The binder covers a surface of tRNA-specific adenosine deaminase made up of the N-terminal helix, an adjoining stretch of β-strand and nearby helical segments. Hydrophobic side chains, charged groups and exposed backbone all lie within its reach. All structures and binding outcomes described here are computed rather than measured.

Target sequence: MAERTHFMELALVEARSAGERDEVPIGAVLVLDGRVIARSGNRTRELNDVTAHAEIAVIRMACEALGQERLPGADLYVTLEPCTMCAAAISFARIRRLYYGAQDPKGGAVESGVRFFSQPTCHHAPDVYSGLAESESAEILRQFFREKRLDD

Starting binder: GFSKKEIRRKILLKAILHFNGLAGIEGLKVEDTVEAQQLLQKALQVVKTDEEKMKKLVKKALKKVEKIQKKYKIKDEKDFKEAIKKLKKLLK

The predicted pose of the binder on its target:
């Protein structure tokens, strides 16, 4: 229990840091064998890359650092429910467990939207745990978008 | 053999891997690691294309890492030793 809370707190730090860089404030942490392998926030604006979501960034970093195309046994902590693209990447990476914070009814694909891990074309599904630090994760996003609306 | 820029990228990736391991240390405020992490990620973006910019970013990151070491009085932590060793190697 305390270990999972710790890794989600690390993801929240990444989310806040992303918001400070004017990125959508979503953060992710990838853990293997109890060790943090990669951590990142959203980087789509920084890299001019629409696919550079926090989840994709940590999967890519971990795979390259370990010299592996897949991450069996790895746990992924992310502050917002993954979208369809990231859910597919999580499946391809063979992630063991997915922990996420806030739900995303508009763009999420795990318990919302297409529910990717329940689809016939999904050949590997992680164990899914939602709601970890949900209120903090959602508040970061609400404040970010509220401030953007006022700046317009 | 391997090109020098490929070797530098590999060294930097391993330094980042070790630095990420520090996020699991009890009592260490992860917020104190964010600036160094961002500098290292930027260095990784240019490690194969702009060696001088990569070294400038790594030098700044190393100062932040050493500041963390002093603040938390870290003496014999393997990930800290390896991260610093690899970052210094990139500056040679």

Initially, binder helix 1 touches target H6, the strand around I37 and the helical residue E64. Helix 2 reaches from target L10 and V13 across R39 to L47, and helix 4 meets target R35. All edits are in the binder. Each mutant is built from and compared with the reference, the best design up to that point.

## Mutant 1: F19W/T33D

F19W/T33D underperforms the starting design in silico. In helix 1, binder W19 only grazes target R39, as F19 does. In helix 2, D33 replaces the threonine's hydrogen bond to that arginine with a salt bridge. However, binder E31 leaves target V13 and binder Q38 leaves target R21, losses that may outweigh the new charge pair.

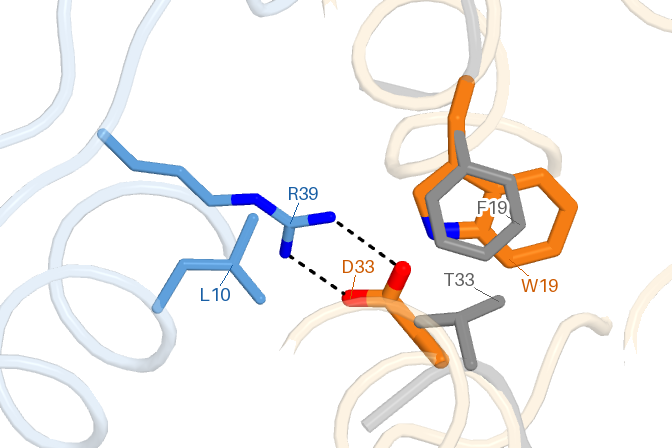
F19W/T33D near target L10 and R39, with the old binder laid onto the new pose, old side chains gray, new ones orange and target residues blue. Throughout, dashed lines are the polar contacts of just the one model drawn; the description keeps to bonds found in a majority of the models.

## Mutant 2: Q37Y/Q38D

Q37Y/Q38D leaves predicted binding essentially unchanged. In helix 2, binder Y37 keeps the hydrogen bond to the target R39 backbone and adds packing against target E14 and R39. The shorter D38 scarcely reaches target R21, where glutamine both packs and hydrogen-bonds. Gain and loss may cancel, and the reference stands.

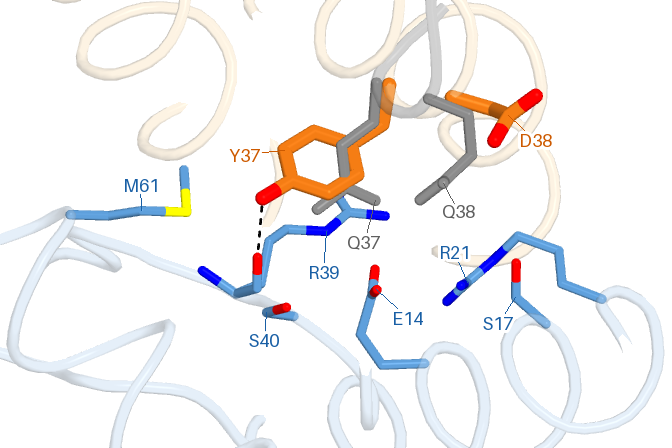
Q37Y/Q38D with target E14, S17, R21 and R39.

## Mutant 3: Q45K

With Q45K, predicted binding is weaker. Binder Q45, in helix 2, hydrogen-bonds to target E46 and rests against L47. Lysine forms no salt bridge with that glutamate and only brushes the leucine, while binder Q38 shifts from target R21 to S17. A nearby opposite charge does not guarantee a pairing.

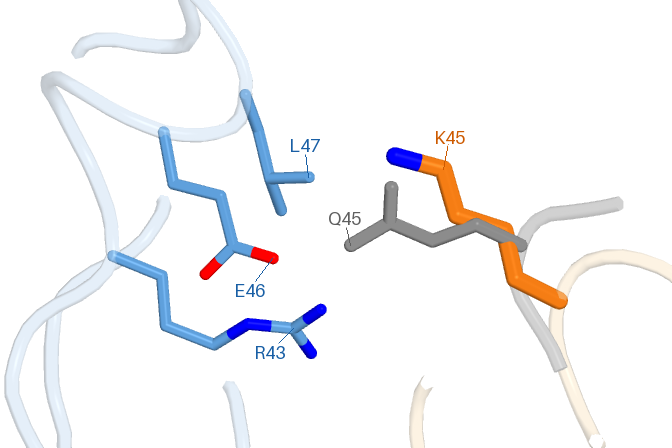
Q45K beside target R43, E46 and L47.

## Mutant 4: L13W/K42P

L13W/K42P comes out far behind in the prediction, with no reliable binding pose. In the reference, binder L13 lies against target E64, and K42 hardly meets target E46. Tryptophan may be too bulky for the first site, and proline, lacking a backbone NH, may disrupt helix 2. Either could be responsible.

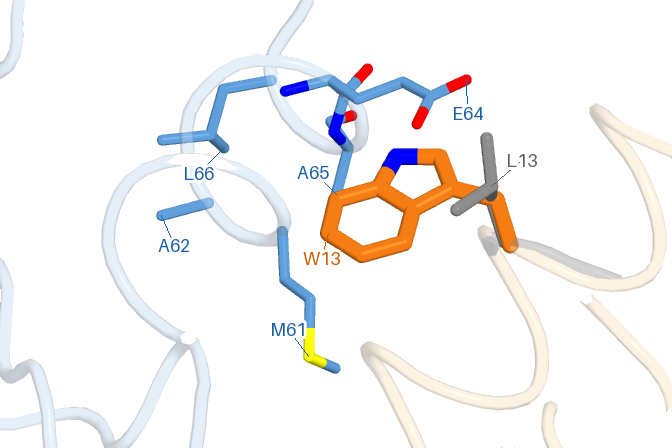
L13W near target M61, E64 and A65, with the mutant laid onto the reference pose.

## Mutant 5: L17N/Q38A

L17N/Q38A is predicted to diminish binding greatly, and its placement on the target is uncertain. Asparagine puts a polar group where binder L17 makes hydrophobic contact with target I37. Alanine removes the amide through which binder Q38 bonds to target R21. Because aspartate at 38 is tolerated in mutant 2, the leucine seems the likelier loss.

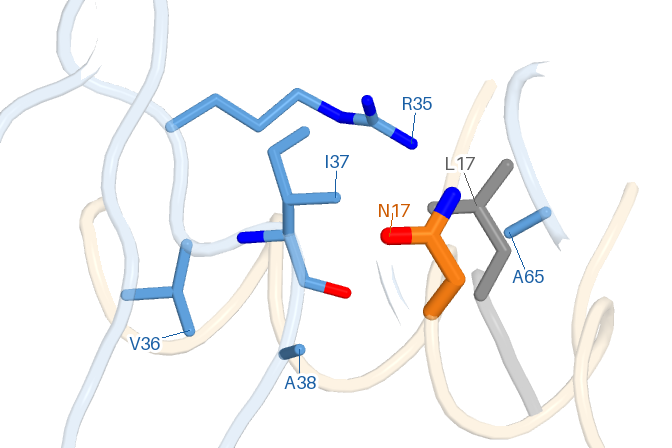
L17N beside target V36, I37 and A38.

## Mutant 6: Q45Y

Q45Y outperforms the reference in silico. Tyrosine gives up the hydrogen bond to target E46 but still packs against L47, and binder Q41 gains a hydrogen bond to target S40. The ring probably offers the leucine a better nonpolar partner than glutamine or lysine does. This mutant becomes the reference.

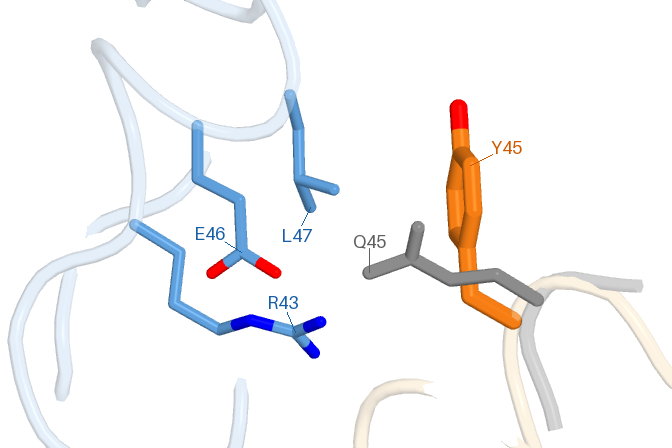
Q45Y beside target R43, E46 and L47.

## Mutant 7: V34I/D79K

Predicted binding is weaker for V34I/D79K. Binder I34, in helix 2, extends the valine's contact with target V13 to S17. In helix 4, D79K replaces a salt bridge to target R35 with a positive charge close to that arginine. Repulsion plausibly outweighs the added packing, though the edits are not tested separately.

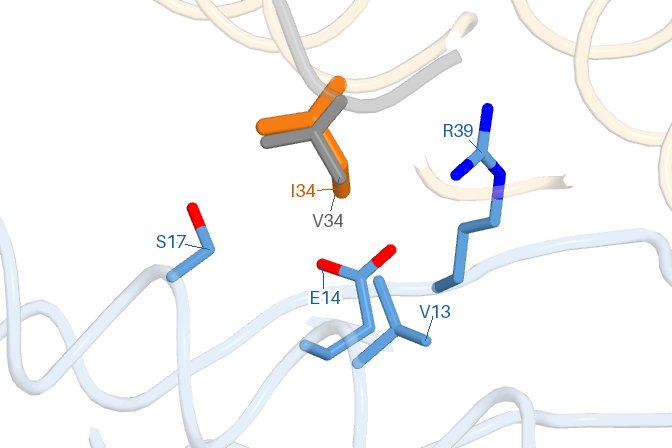
V34I with target V13, E14, S17 and R39.

## Mutant 8: N20D/E31M

N20D/E31M underperforms by a wide margin in silico. Binder N20, in helix 1, hydrogen-bonds to the backbone of target I37. Aspartate gains a salt bridge with target R39 but loses this bond, presumably because it lacks asparagine's donor group. Binder M31 contacts target V13 just as glutamate does, so suspicion falls mainly on N20D.

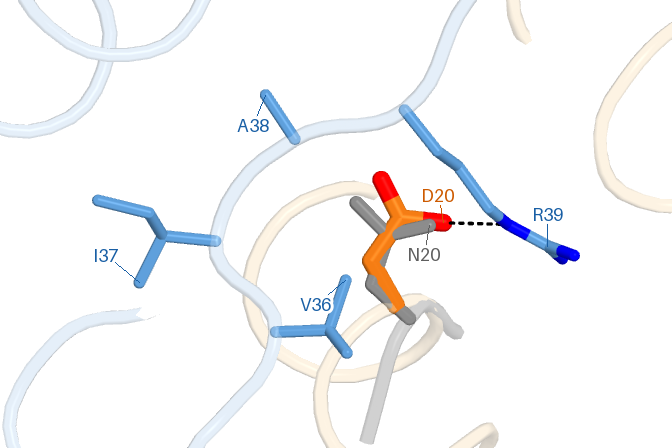
N20D against target V36, I37, A38 and R39.

## Mutant 9: Q37E/Y45L

Q37E/Y45L comes out ahead in the prediction. Binder E37 trades a hydrogen bond to the target R39 backbone for a salt bridge with its side chain, although it also sits near the like-charged target E14. Binder L45 preserves hydrophobic contact with target L47, and Q41 switches a hydrogen bond from target S40 to R43. The credit cannot be divided, and both edits enter the reference.

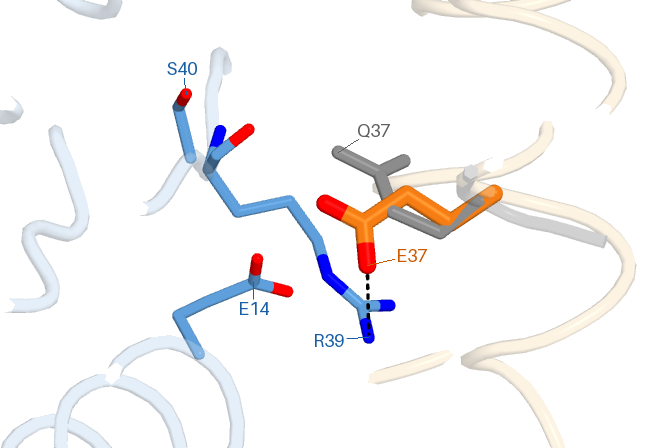
Q37E with target E14, R39 and S40.

## Mutant 10: G21A/V30P/E31A/E37S

G21A/V30P/E31A/E37S is predicted to boost binding. Binder A21 forms a backbone-to-backbone hydrogen bond with target V36, which glycine only skims. P30 widens the valine's contact with target L10 and V13 to include H6 and E9; proline is generally well tolerated near a helix start, as here. Binder A31 largely withdraws from target V13, while V34 packs against it.

Binder S37 still touches target R39, shedding both the salt bridge and the like-charge encounter with target E14. Backbone bonding to target H6 passes from binder A23 to G24 and I25. A closer overall fit may explain the gain, and all these edits are carried forward together.

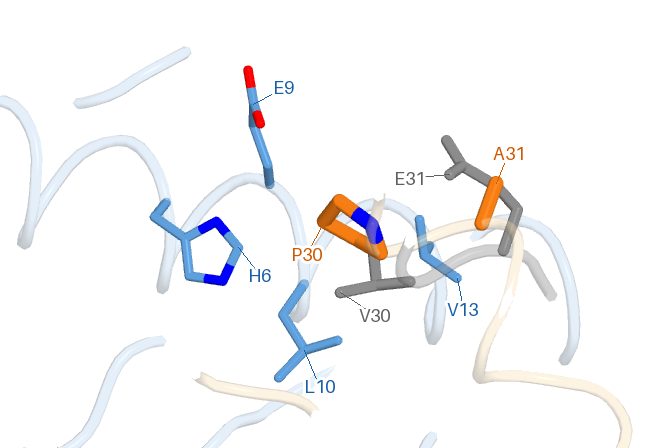
V30P/E31A facing target H6, E9, L10 and V13.

## Mutant 11: Q38E

Q38E performs on a par with the reference in silico. Glutamate replaces a hydrogen bond to target R21 with salt bridges to R21 and R43, but approaches the negative target E14. Binder G24 and I25 also cede their bonding with target H6 to A23. These effects may offset one another, and Q38 is retained.

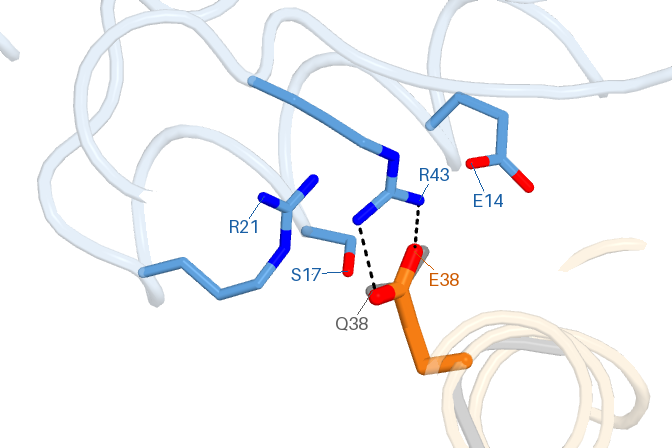
Q38E among target E14, S17, R21 and R43.

## Mutant 12: P30A/T33E

P30A/T33E comes out behind in the prediction. Binder A30 keeps target L10 and V13 but loses proline's reach to H6 and E9, and binder G24 and I25 release target H6. E33 turns the hydrogen bond with target R39 into a salt bridge. As in mutant 1, an acid here fails to offset the accompanying changes.

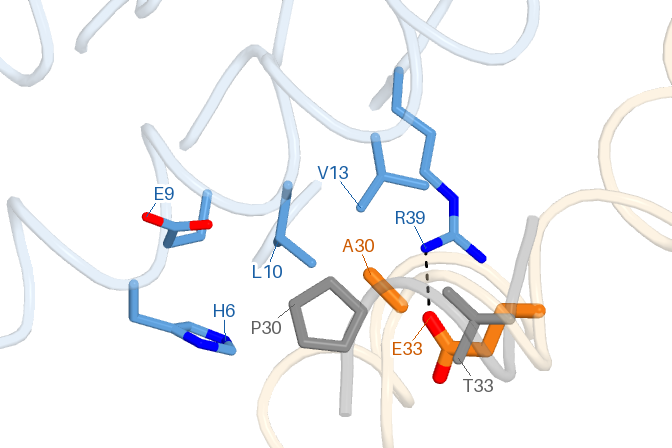
P30A/T33E with target H6, E9, L10, V13 and R39.

## Mutant 13: R9Q/A21G/E26K/D79S

R9Q/A21G/E26K/D79S is predicted to diminish binding. In helix 1, binder Q9 reduces the salt bridge with target E64 to a hydrogen bond, and G21 loses the backbone bond to target V36. S79 abandons target R35, while loop residue K26 loses faint contact with the target's N-terminal helix. These losses probably add up.

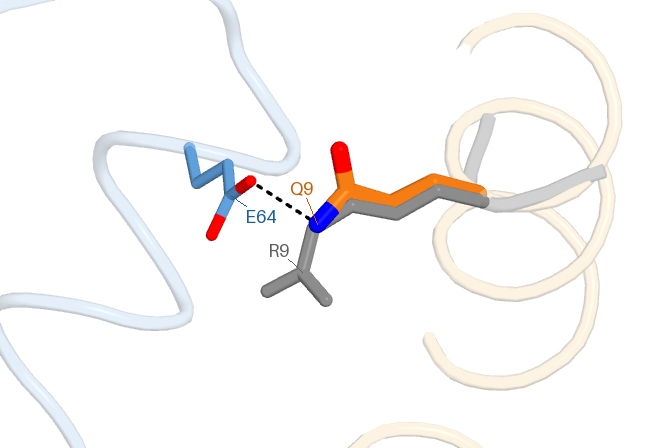
R9Q opposite target E64.

## Mutant 14: R9Q/T33F

For R9Q/T33F, predicted binding is much weaker. This time binder Q9 makes no lasting contact with target E64. F33 lacks threonine's hydroxyl and only grazes target R39, which also loses contact with binder S37. The drop exceeds that of mutant 13, hinting that the bulky ring adds a cost of its own.

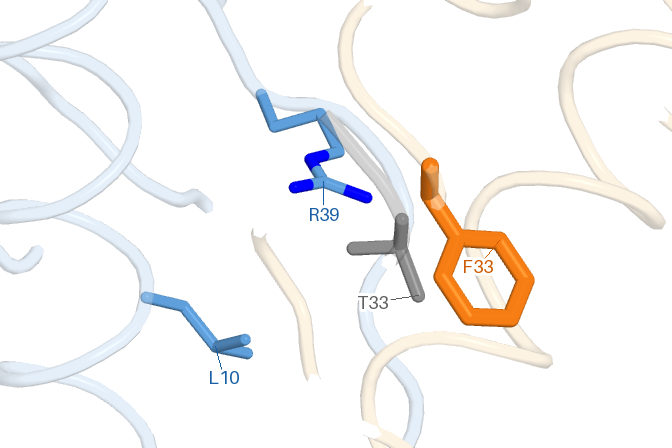
T33F near target L10 and R39.

## Mutant 15: L13F/N20D/L44K/L45I

L13F/N20D/L44K/L45I falls far behind in the prediction. Binder F13 keeps leucine's contact with target E64, and K44, replacing a leucine that brushes target M61, adds a salt bridge to E64. However, D20 again loses the bond to the target I37 backbone, now without a salt bridge, and the β-branched I45 scarcely meets target L47. These last changes are the likeliest causes.

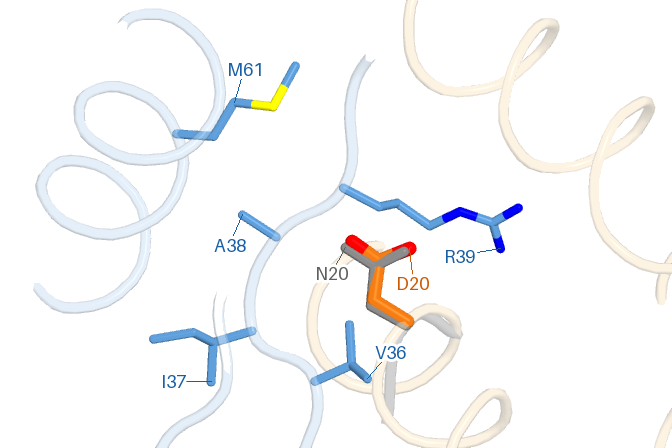
N20D with target V36, I37, A38, R39 and M61.

## Mutant 16: Q41V/D79G

Q41V/D79G greatly underperforms in silico. Binder Q41, in helix 2, hydrogen-bonds to the backbone of target R39; the short, nonpolar valine cannot, and merely skims target R43 and M61. G79 forfeits the salt bridge to target R35. Both substitutions also tend to destabilize helices, which may compound the lost polar contacts.

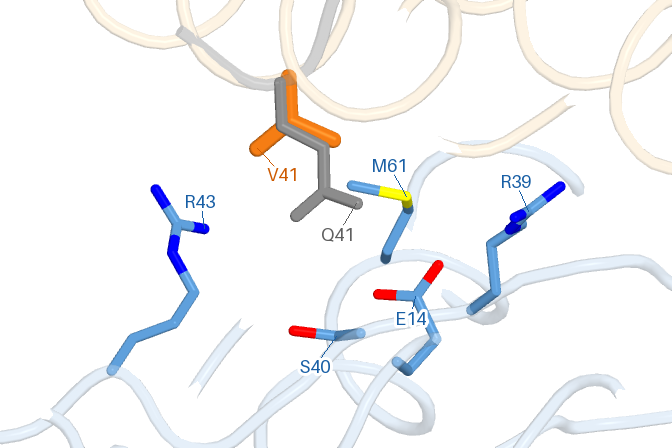
Q41V near target R39, S40, R43 and M61.

## Mutant 17: A21E/E26Y/T33M/D79E

A21E/E26Y/T33M/D79E is predicted to bind far more weakly, and no dependable pose emerges. Glutamate may crowd the spot where binder A21 meets the target V36 backbone, and M33 lacks the hydroxyl that engages target R39. Y26 enlarges a peripheral loop residue, while E79 lengthens the partner of target R35. The cause remains unresolved.

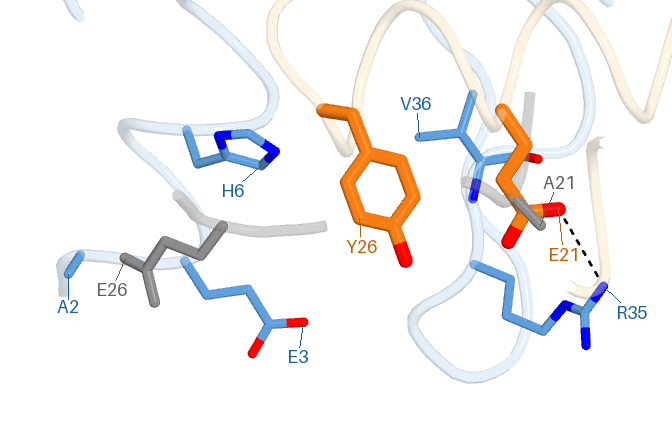
A21E/E26Y near target A2, E3, H6, R35 and V36.

## Mutant 18: L13H/K14M/A31L/K42R

With L13H/K14M/A31L/K42R, predicted binding is much weaker. Binder H13 keeps contact with target E64 and adds A65, while position 14 stays off the interface. L31 and R42, like their predecessors, barely reach target V13 and E46, respectively. The contacts do not explain the drop.

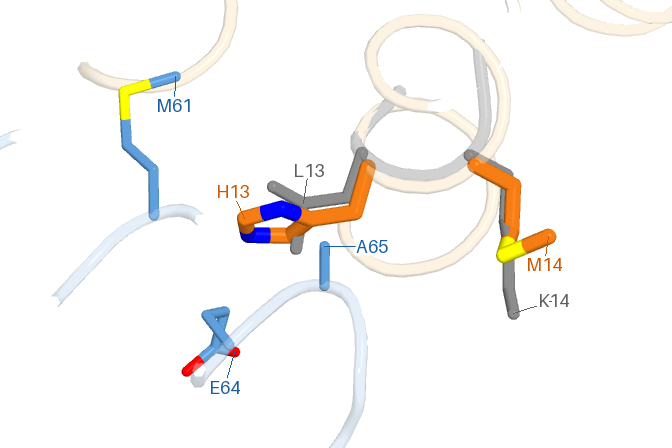
L13H/K14M near target M61, E64 and A65.

## What the predictions favor

The best design is mutant 10, which differs from the start by G21A/V30P/E31A/Q37S/Q45L. It comes out far ahead of the starting binder in the prediction, with a confidently modelled interface.

Final binder: GFSKKEIRRKILLKAILHFNALAGIEGLKPADTVEASQLLQKALLVVKTDEEKMKKLVKKALKKVEKIQKKYKIKDEKDFKEAIKKLKKLLK

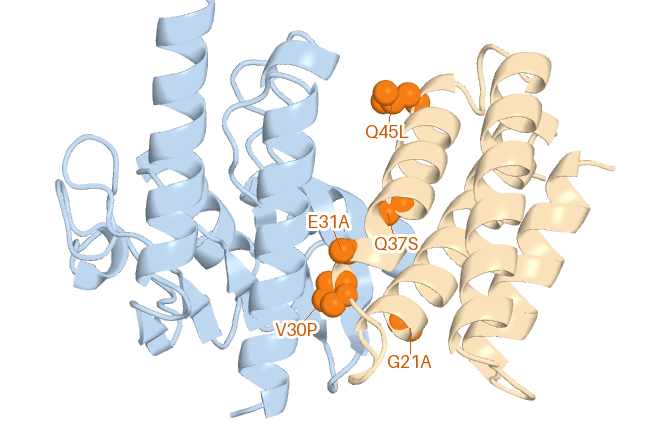
The final complex, with the target pale blue, the binder pale orange and side chains that differ from the start as orange spheres.

Along the target strand, the predictions favor backbone recognition: binder N20 bonds to target I37, Q41 to target R39, and the backbone of the small A21 to target V36. Nonpolar contacts flank these bonds, with binder L17 on target I37, P30 and V34 on the N-terminal helix, and leucine or tyrosine at 45 on target L47. Binder L13 rests on target E64, and the backbone of G24 and I25 engages target H6.

The favored charge pairs are binder R9 with target E64 and binder D79 with target R35. Near target R21, R39 and E14, neutral polar residues suffice at binder positions 33, 37 and 38, and added acids bring no consistent predicted gain.

The predictions argue against lysine at binder position 45. Less certainly, since these edits occur only in combination, they disfavor aspartate at 20, asparagine at 17, aromatic rings at 13, loss of the hydroxyl at 33, valine at 41, proline within helix 2 at 42, and removal or reversal of the charges at 9 and 79.